Engineer: The target is RimI from Bacillales, the acetylase of ribosomal protein S18. The site is its N-terminal strand and the neighbouring helices, and the binder is an 80-residue minibinder.

Target: MNTSLTLRIRRASFEDIGELVELRKILLSRGEGHYVSRSAEEDLAWQTEYRNWLRANLKGNDRILVAAASLDDEEKLSACAIGIIDDRAPMKGCLNGKVGWIQTVVVHPDKRRQGLGEGIMNYVLSWFRANEVGKVTLQTTPAAKRLYENLGFSESGEDLLIKEF

Starting binder: DDDDDEIRLIIVDIDEDDLPQFISNISEKYNVDLPVPKPYENEDGERVVDVTFKAKQPRTDEDGEETEFPVRYLFVIRLR

Backbone model:
Amino acid sequence: MNTSLTLRIRRASFEDIGELVELRKILLSRGEGHYVSRSAEEDLAWQTEYRNWLRANLKGNDRILVAAASLDDEEKLSACAIGIIDDRAPMKGCLNGKVGWIQTVVVHPDKRRQGLGEGIMNYVLSWFRANEVGKVTLQTTPAAKRLYENLGFSESGEDLLIKEF
Amino acid sequence: DDDDDEIRLIIVDIDEDDLPQFISNISEKYNVDLPVPKPYENEDGERVVDVTFKAKQPRTDEDGEETEFPVRYLFVIRLR
């Protein structure tokens, strides 16, 4: 028996903003990211700022990629990811100072294990390489680590330290 | 889940300047040797590249054990 699966992967557009917010809500509500909202007021605050950020950065910012993916004939998004290019001091393996950061990688829970995570990550990684980014970093939960290791990510051997004000 | 002979159609929109790197990333990811295809214009005036290949993909069965199955990938790459 043959099964056909269609993945559609592209840059997000303004029409996707609502669904992008909904996908990020799934990530943050499950406690799998760096920040977990604990109240309705915190939900409203980050959602409002995220919508504003998306509207400001979906077009006209060549340092930011918001990728969106869907399955089969569905018009709704099933996955997303954000890639960001930063300028840092030149370093070994990254002499042009371009480093990449990936965040907000979400595959809708009902759509897991169908290649969306790999597909959207490959899309973002290709964008980084096309922009001469020599090193890409992310933070991950233990549950998602295997996906990134299969894509060639490894531990840096250095600790990430955070100070909040 | 038992193993579908899956065909994965992947439709991507990329900047045309990104095409060589996108093909390179697919080749590395799936451990296949892909040429960079010559773009063509479809009847709707869109510039398109098609790439197809077979590769193995991991699948977690009902018992949580990882297996592999063959997938035929068809990439339809629309160039912007």

How do they meet?

Analyst: All structures and binding outcomes here are predictions, with no measurements behind them. The binder's first strand pairs with the target's through backbone hydrogen bonds from Ile7, Leu9, Ile11 and Asp13. Its first helix lies against a target helix, with binder Glu28 and Lys29 forming salt bridges to target Arg129 and Glu118, respectively.

Engineer: Each round mutates the working design, meaning the best binder so far. How does p.Asp13Trp change affinity for the target?

Analyst: Probably lowers it. Binder Asp13 hydrogen-bonds through its backbone to target Ile9 and Tyr123 and rests against Arg10. With tryptophan, no reliable binding arrangement emerges. Losing a negative charge beside that arginine may be the cost. Aspartate stays.

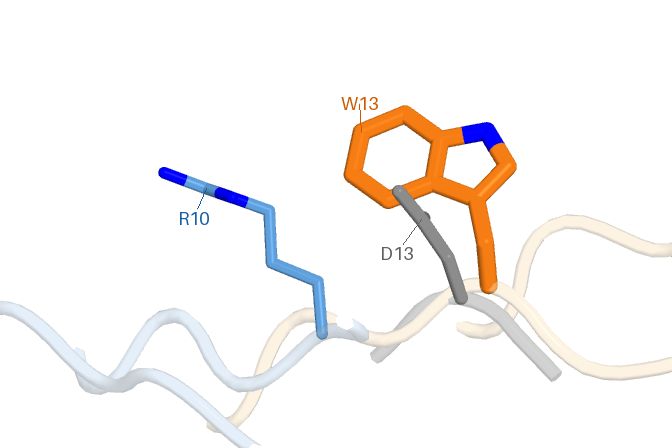
The p.Asp13Trp variant is overlaid on the earlier pose near target Arg10, with the old side chain gray, the new one orange and target residues blue. Each close-up shows one of several predicted models, with close polar atoms joined by dashes; the discussion ignores those that don't recur across predictions.

Engineer: Does p.Ile14Trp/p.Thr60Trp make this a better binder?

Analyst: Yes, it is predicted to, and it becomes the working design. Binder Ile14 only grazes target Tyr123, whereas Trp14 lies against Tyr123, Ser126 and Trp127. Binder Thr60 hardly reaches target Arg113, whereas Trp60 makes a backbone hydrogen bond to it and contacts Arg146 and Asn150. Binder Phe22 loses target Tyr123. The broad rings plausibly cover more surface, but neither mutation can take the credit alone.

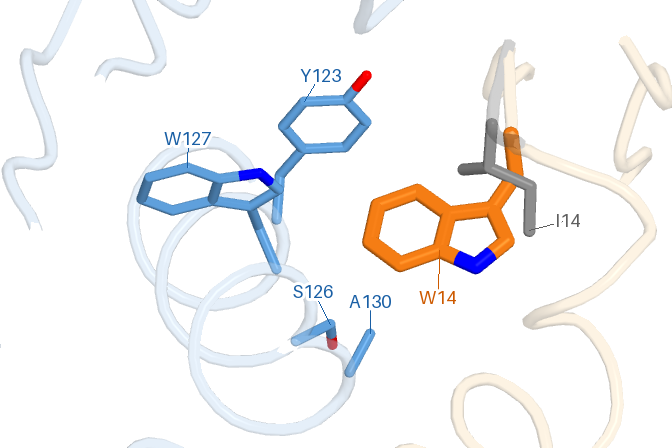
The p.Ile14Trp mutation is shown with target Tyr123, Ser126, Trp127 and Ala130.

Engineer: If we introduce p.Glu66Leu, should we expect the binder to improve?

Analyst: No, expect a steep decline. Binder Glu66 only brushes target Arg146, yet the leucine variant cannot be placed with confidence. Longer-range charge attraction might matter, but so faint a contact doesn't explain the size of the loss.

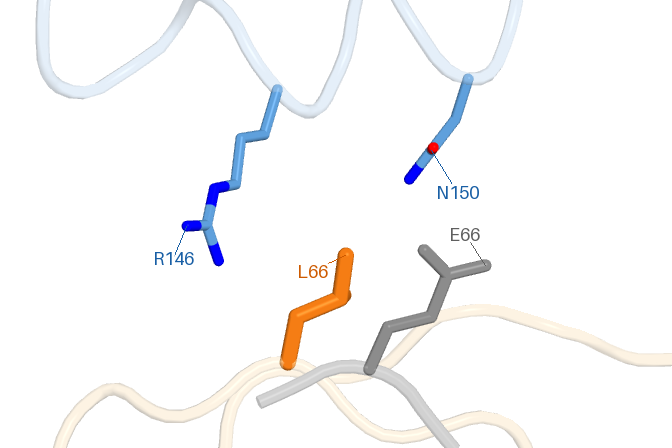
The p.Glu66Leu mutation is shown beside target Arg146 and Asn150.

Engineer: What does p.Arg8Lys do to affinity?

Analyst: Probably lowers it. Binder Arg8 touches target Leu5 and forms a salt bridge with Glu118. Lys8 instead pairs its backbone with target Leu5 and Leu7 and touches Thr6, the role binder Leu9 has at the start. That suggests the strand pairing slips by one residue, even though the charge is conserved.

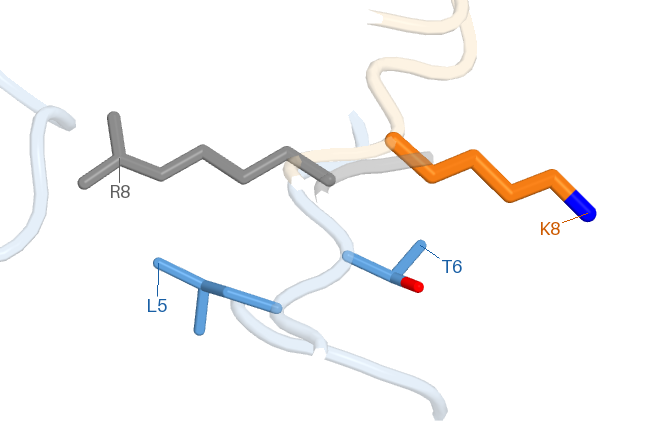
The p.Arg8Lys mutation appears near target Leu5 and Thr6, with the old binder overlaid on the new pose.

Engineer: Is the binder better with p.Arg8Tyr/p.Asp13Val?

Analyst: No, it is predicted to be far worse, with no dependable pose. The pair removes the binder's positive charge by target Glu118 and its negative charge by target Arg10. Either loss could contribute.

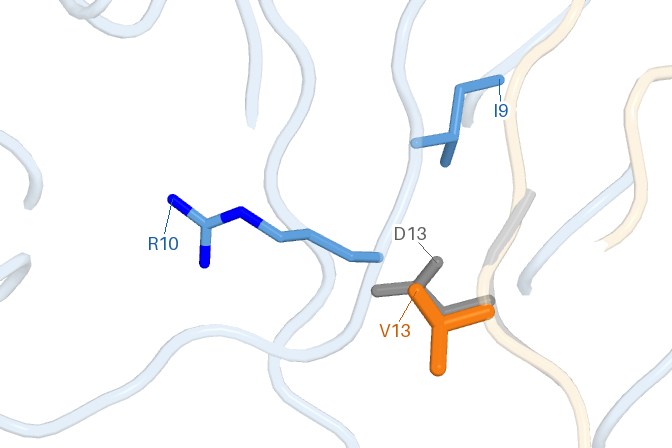
The p.Asp13Val mutation appears near target Ile9 and Arg10, with the variant overlaid on the earlier pose.

Engineer: Should we expect an improvement from p.Asp13Ser?

Analyst: No, expect a large decline. Serine could in principle make the same backbone bonds to target Ile9 and Tyr123, yet the complex becomes uncertain. Since a small residue fails too, bulk alone is unlikely to be the trouble here.

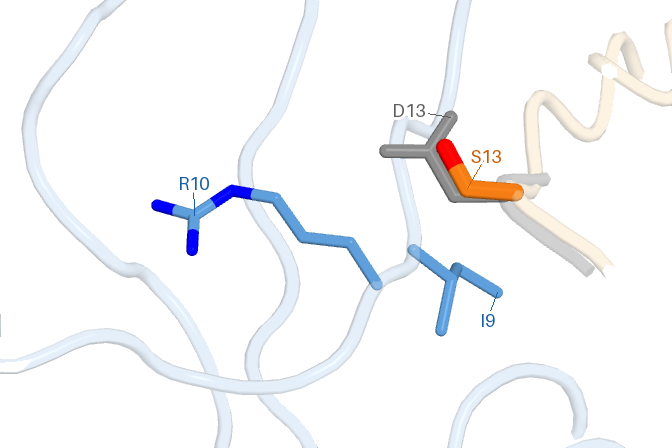
The p.Asp13Ser variant is overlaid on the earlier pose beside target Ile9 and Arg10.

Engineer: How does p.Trp14Met/p.Asp18Leu change affinity?

Analyst: Probably reduces it. Binder Met14 only skims target Tyr123, giving up the ring's contacts with Ser126 and Trp127, and binder Leu18 scarcely reaches target Ala130, where aspartate rests. Binder Phe22 regains target Tyr123, but Arg8 loses its salt bridge and Asn25 its packing against target Arg129. This fits a preference for a large aromatic at position 14, without isolating it.

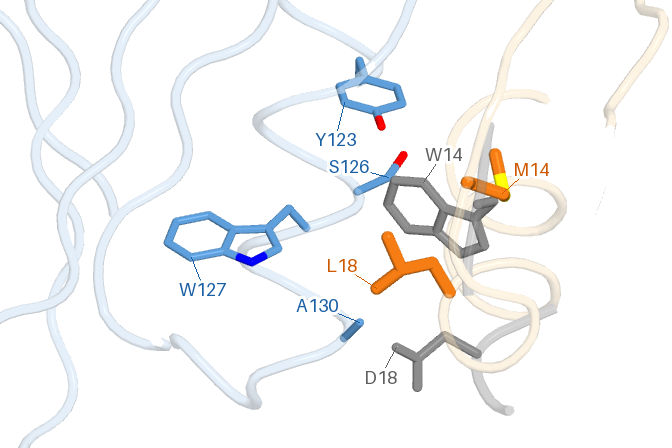
The p.Trp14Met/p.Asp18Leu pair is shown with target Tyr123, Ser126, Trp127 and Ala130.

Engineer: Does p.Ile7Met make a better binder?

Analyst: No, it is predicted to be about the same, so isoleucine stays. In the working design, Ile7 touches target Asn2. Met7 touches target Ser4 and pairs with Thr3 and Leu5, while binder Gln21 loses target Arg129. That pairing uses backbone atoms, which may explain why either side chain serves.

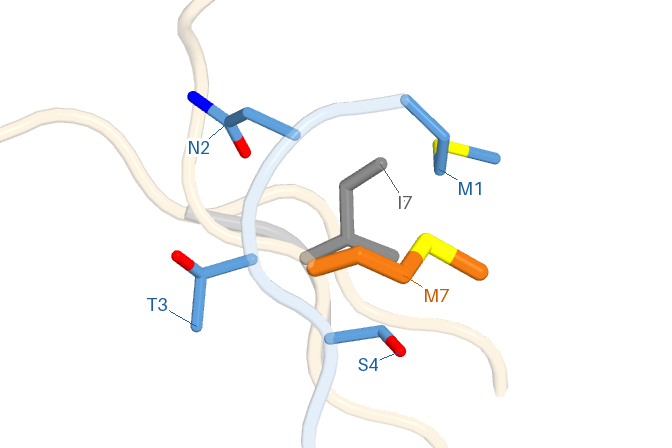
The p.Ile7Met mutation is shown alongside target Met1, Asn2, Thr3 and Ser4.

Engineer: If we introduce p.Glu6Asp/p.Gly64Phe, should binding improve?

Analyst: No, expect no meaningful change. Binder position 6 goes from grazing target Leu5 to no lasting contact, and Phe64 only brushes target Arg146, to which glycine makes a backbone hydrogen bond. Binder Asp61 gains contact with target Arg113, while binder Arg8 loses its salt bridge. These shifts may offset each other, and neither mutation is kept.

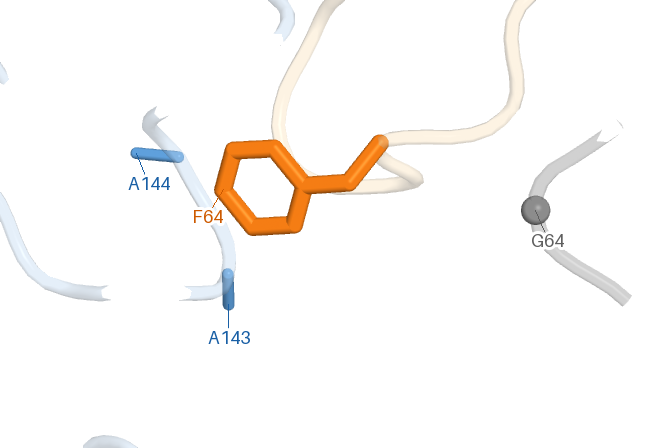
The p.Gly64Phe mutation appears near target Ala143 and Ala144, with the old binder overlaid on the new pose.

Engineer: How does p.Ile7Asn/p.Trp14Thr affect affinity?

Analyst: Probably lowers it sharply, and no trustworthy pose remains. Binder Ile7, beside target Asn2, becomes a polar residue less suited to strands, and threonine is too small to span target Tyr123, Ser126 and Trp127 as Trp14 does. Either or both could be responsible.

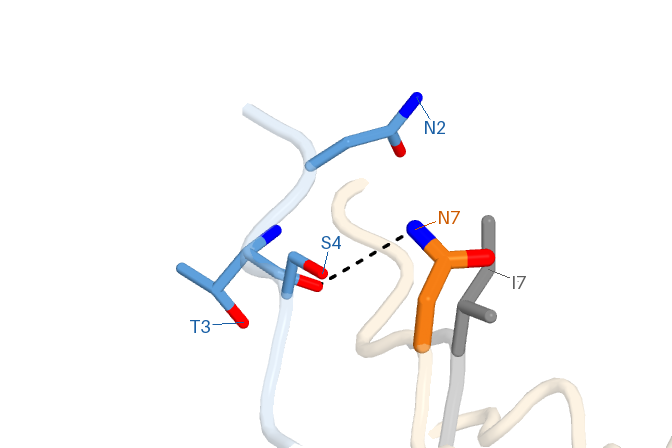
The p.Ile7Asn mutation is shown with target Asn2, Thr3 and Ser4.

Engineer: Does p.Asp13Gln improve the binder?

Analyst: No, the prediction is much worse. The arrangement against target Ile9, Arg10 and Tyr123 gives way to an uncertain placement. Glutamine is polar but neutral, so polarity alone seems not to replace aspartate.

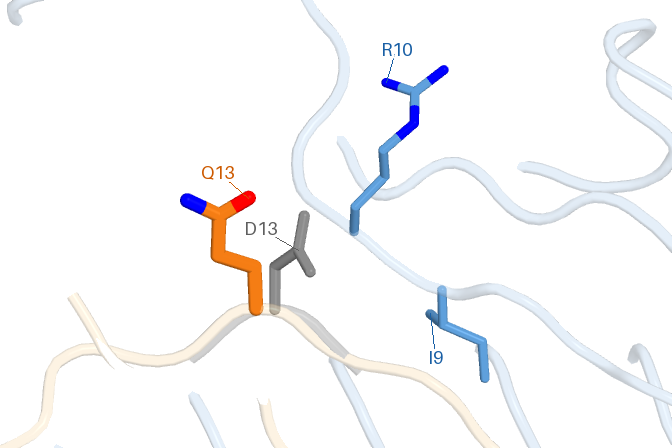
The p.Asp13Gln variant is overlaid on the earlier pose next to target Ile9 and Arg10.

Engineer: Should we expect p.Asp18Glu to help?

Analyst: No, expect a decline. Both versions of this binder loop residue carry the same charge and rest on target Ala130, so the contacts don't explain the difference.

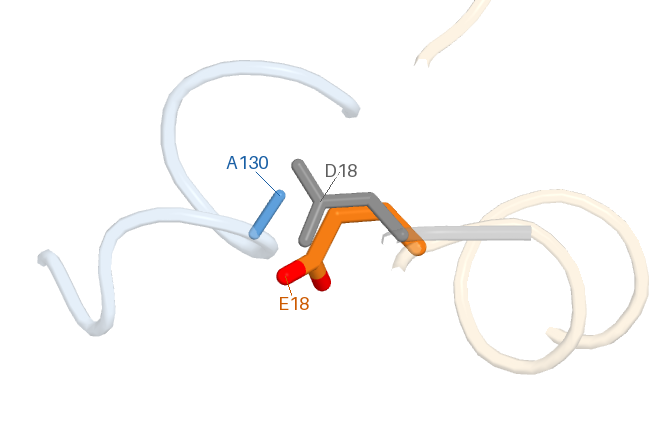
The p.Asp18Glu mutation is shown beside target Ala130.

Engineer: How does p.Lys29Asn change affinity?

Analyst: Probably raises it, and it joins the tryptophans in the working design. Binder Lys29 forms a salt bridge with target Glu118, touches Asn122 and hydrogen-bonds to the backbone of Asn150. Asn29 instead hydrogen-bonds to target Asn122. A short amide may fit this helix at less cost than a flexible lysine.

The binder's first strand also shifts, which clouds the cause. Its Asp5 and Glu6 gain hydrogen bonds to target Thr3, while Ile7 loses target Asn2, Arg8 its salt bridge and Leu9 its pairing with target Leu5.

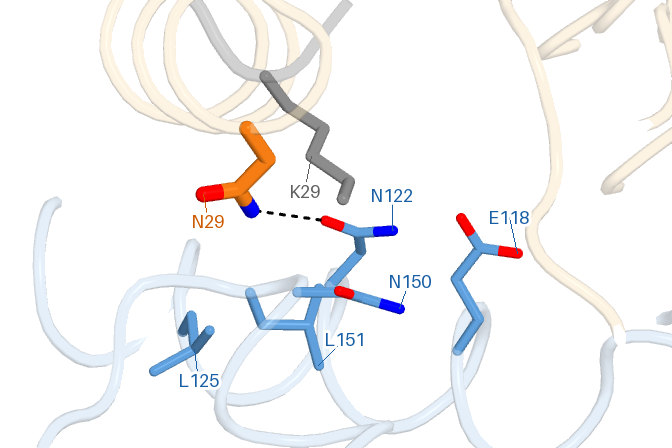
The p.Lys29Asn mutation is shown among target Glu118, Asn122, Leu125, Asn150 and Leu151.

Engineer: Is it a better binder with p.Ile11Val?

Analyst: No, it is modelled as much the same, so isoleucine stays. Binder Ile11 now lies against target Ile9 and Tyr123, whereas Val11 pairs with target Leu7 and Ile9 and touches target Arg8. The binder's own Arg8 regains its salt bridge and its Leu9 pairs with target Leu7, but its Asp2 and Asp5 lose hydrogen bonds. Both beta-branched residues suit strands, which may explain the tolerance.

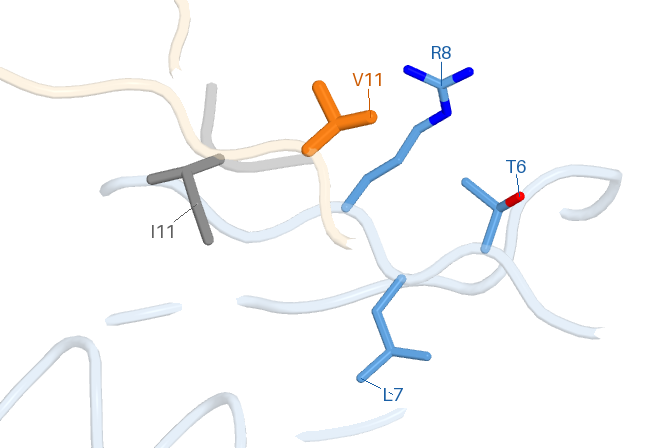
The p.Ile11Val mutation appears near target Thr6, Leu7 and Arg8, with the old binder overlaid on the new pose.

Engineer: If we introduce p.Arg8His/p.Phe22Met, should we expect improvement?

Analyst: No, expect little change, and the pair isn't kept. Binder Arg8 pairs with target Leu5 and Leu7 and hydrogen-bonds to Thr6, while His8 simply rests on target Leu5. Binder Ile7 and Leu9 take up pairing with that leucine, perhaps compensating. Binder Met22 preserves phenylalanine's contact with target Ser126.

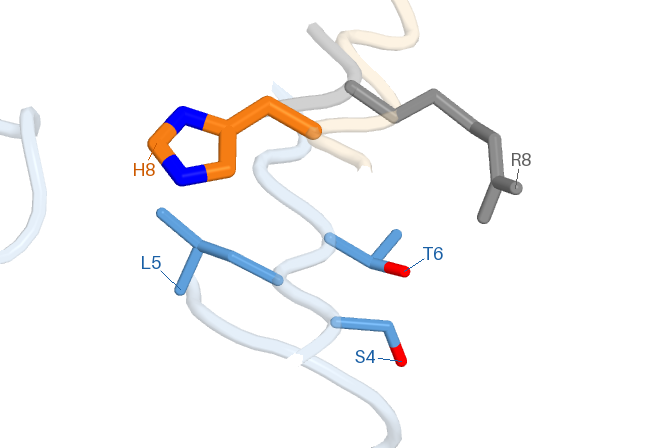
The p.Arg8His mutation is shown with target Ser4, Leu5 and Thr6.

Engineer: What does p.Ile10Met do to affinity?

Analyst: Probably raises it, and it is carried forward. Binder Ile10 pairs with target Leu7 and Ile9 and touches Thr6 and Arg8. Met10 instead nestles against target Leu7, and binder Ile7 pairs again with target Thr3 and Leu5, while binder Asp2 and Asp5 lose hydrogen bonds. Similar returns toward the starting alignment bring no gain in the previous two rounds, so methionine's flexible hydrophobic packing may be what helps.

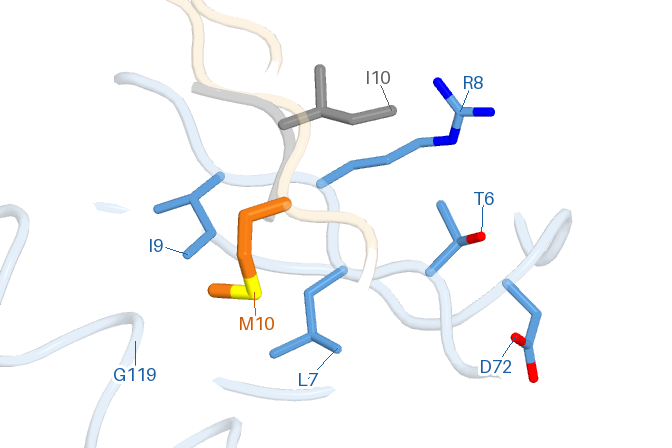
The p.Ile10Met mutation is shown with target Thr6, Leu7, Arg8, Ile9, Asp72 and Gly119.

Engineer: Does p.Leu9Tyr/p.Asp13Val make this a better binder?

Analyst: No, a worse one is predicted. Binder Tyr9 keeps leucine's backbone pairing and adds packing against target Ser4 and Leu5. Binder Val13 retains the contacts with target Ile9, Arg10 and Tyr123, so the pose can survive without aspartate. The contacts don't explain the decline. The missing charge is a candidate, but so is the tyrosine.

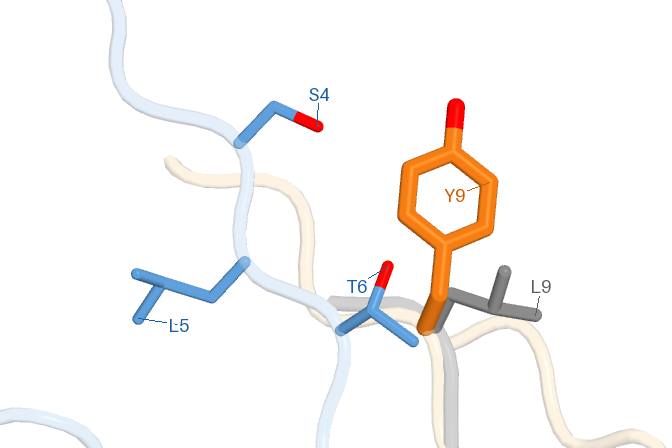
The p.Leu9Tyr mutation is shown beside target Ser4, Leu5 and Thr6.

Engineer: Which design comes out best overall?

Analyst: The one carrying p.Ile10Met/p.Ile14Trp/p.Lys29Asn/p.Thr60Trp. It is predicted to be far better than the start, with a confidently modelled interface.

Final binder: DDDDDEIRLMIVDWDEDDLPQFISNISENYNVDLPVPKPYENEDGERVVDVTFKAKQPRWDEDGEETEFPVRYLFVIRLR

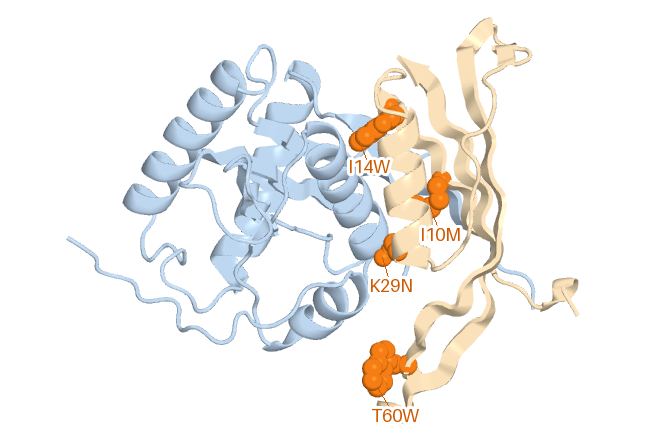
The final complex shows the target in pale blue and the binder in pale orange, with side chains that differ from the start as orange spheres.

Engineer: So what does this target want from a binder?

Analyst: The predictions favor a strand that pairs with target Thr3 through Ile9 using binder positions 7, 9, 11 and 13, with methionine at 10 against target Leu7 and aspartate at 13 beside target Arg10. Methionine at binder position 7 and valine at 11 are tolerated.

They also favor large aromatics, with binder Trp14 across target Tyr123, Ser126 and Trp127 and binder Trp60 against target Arg113 and Arg146, though that gain belongs to the pair. Along the binder's helix, Asn25 hydrogen-bonds to target Asn122 and Ser126, Glu28 forms a salt bridge with target Arg129, and the short, neutral Asn29 ends up bonded to target Glu118.

On the binder, the predictions argue against replacing Asp13, putting leucine at 66, or making combinations that shrink Trp14. Even conservative swaps need care, since lysine at 8 and glutamate at 18 both lower predicted binding.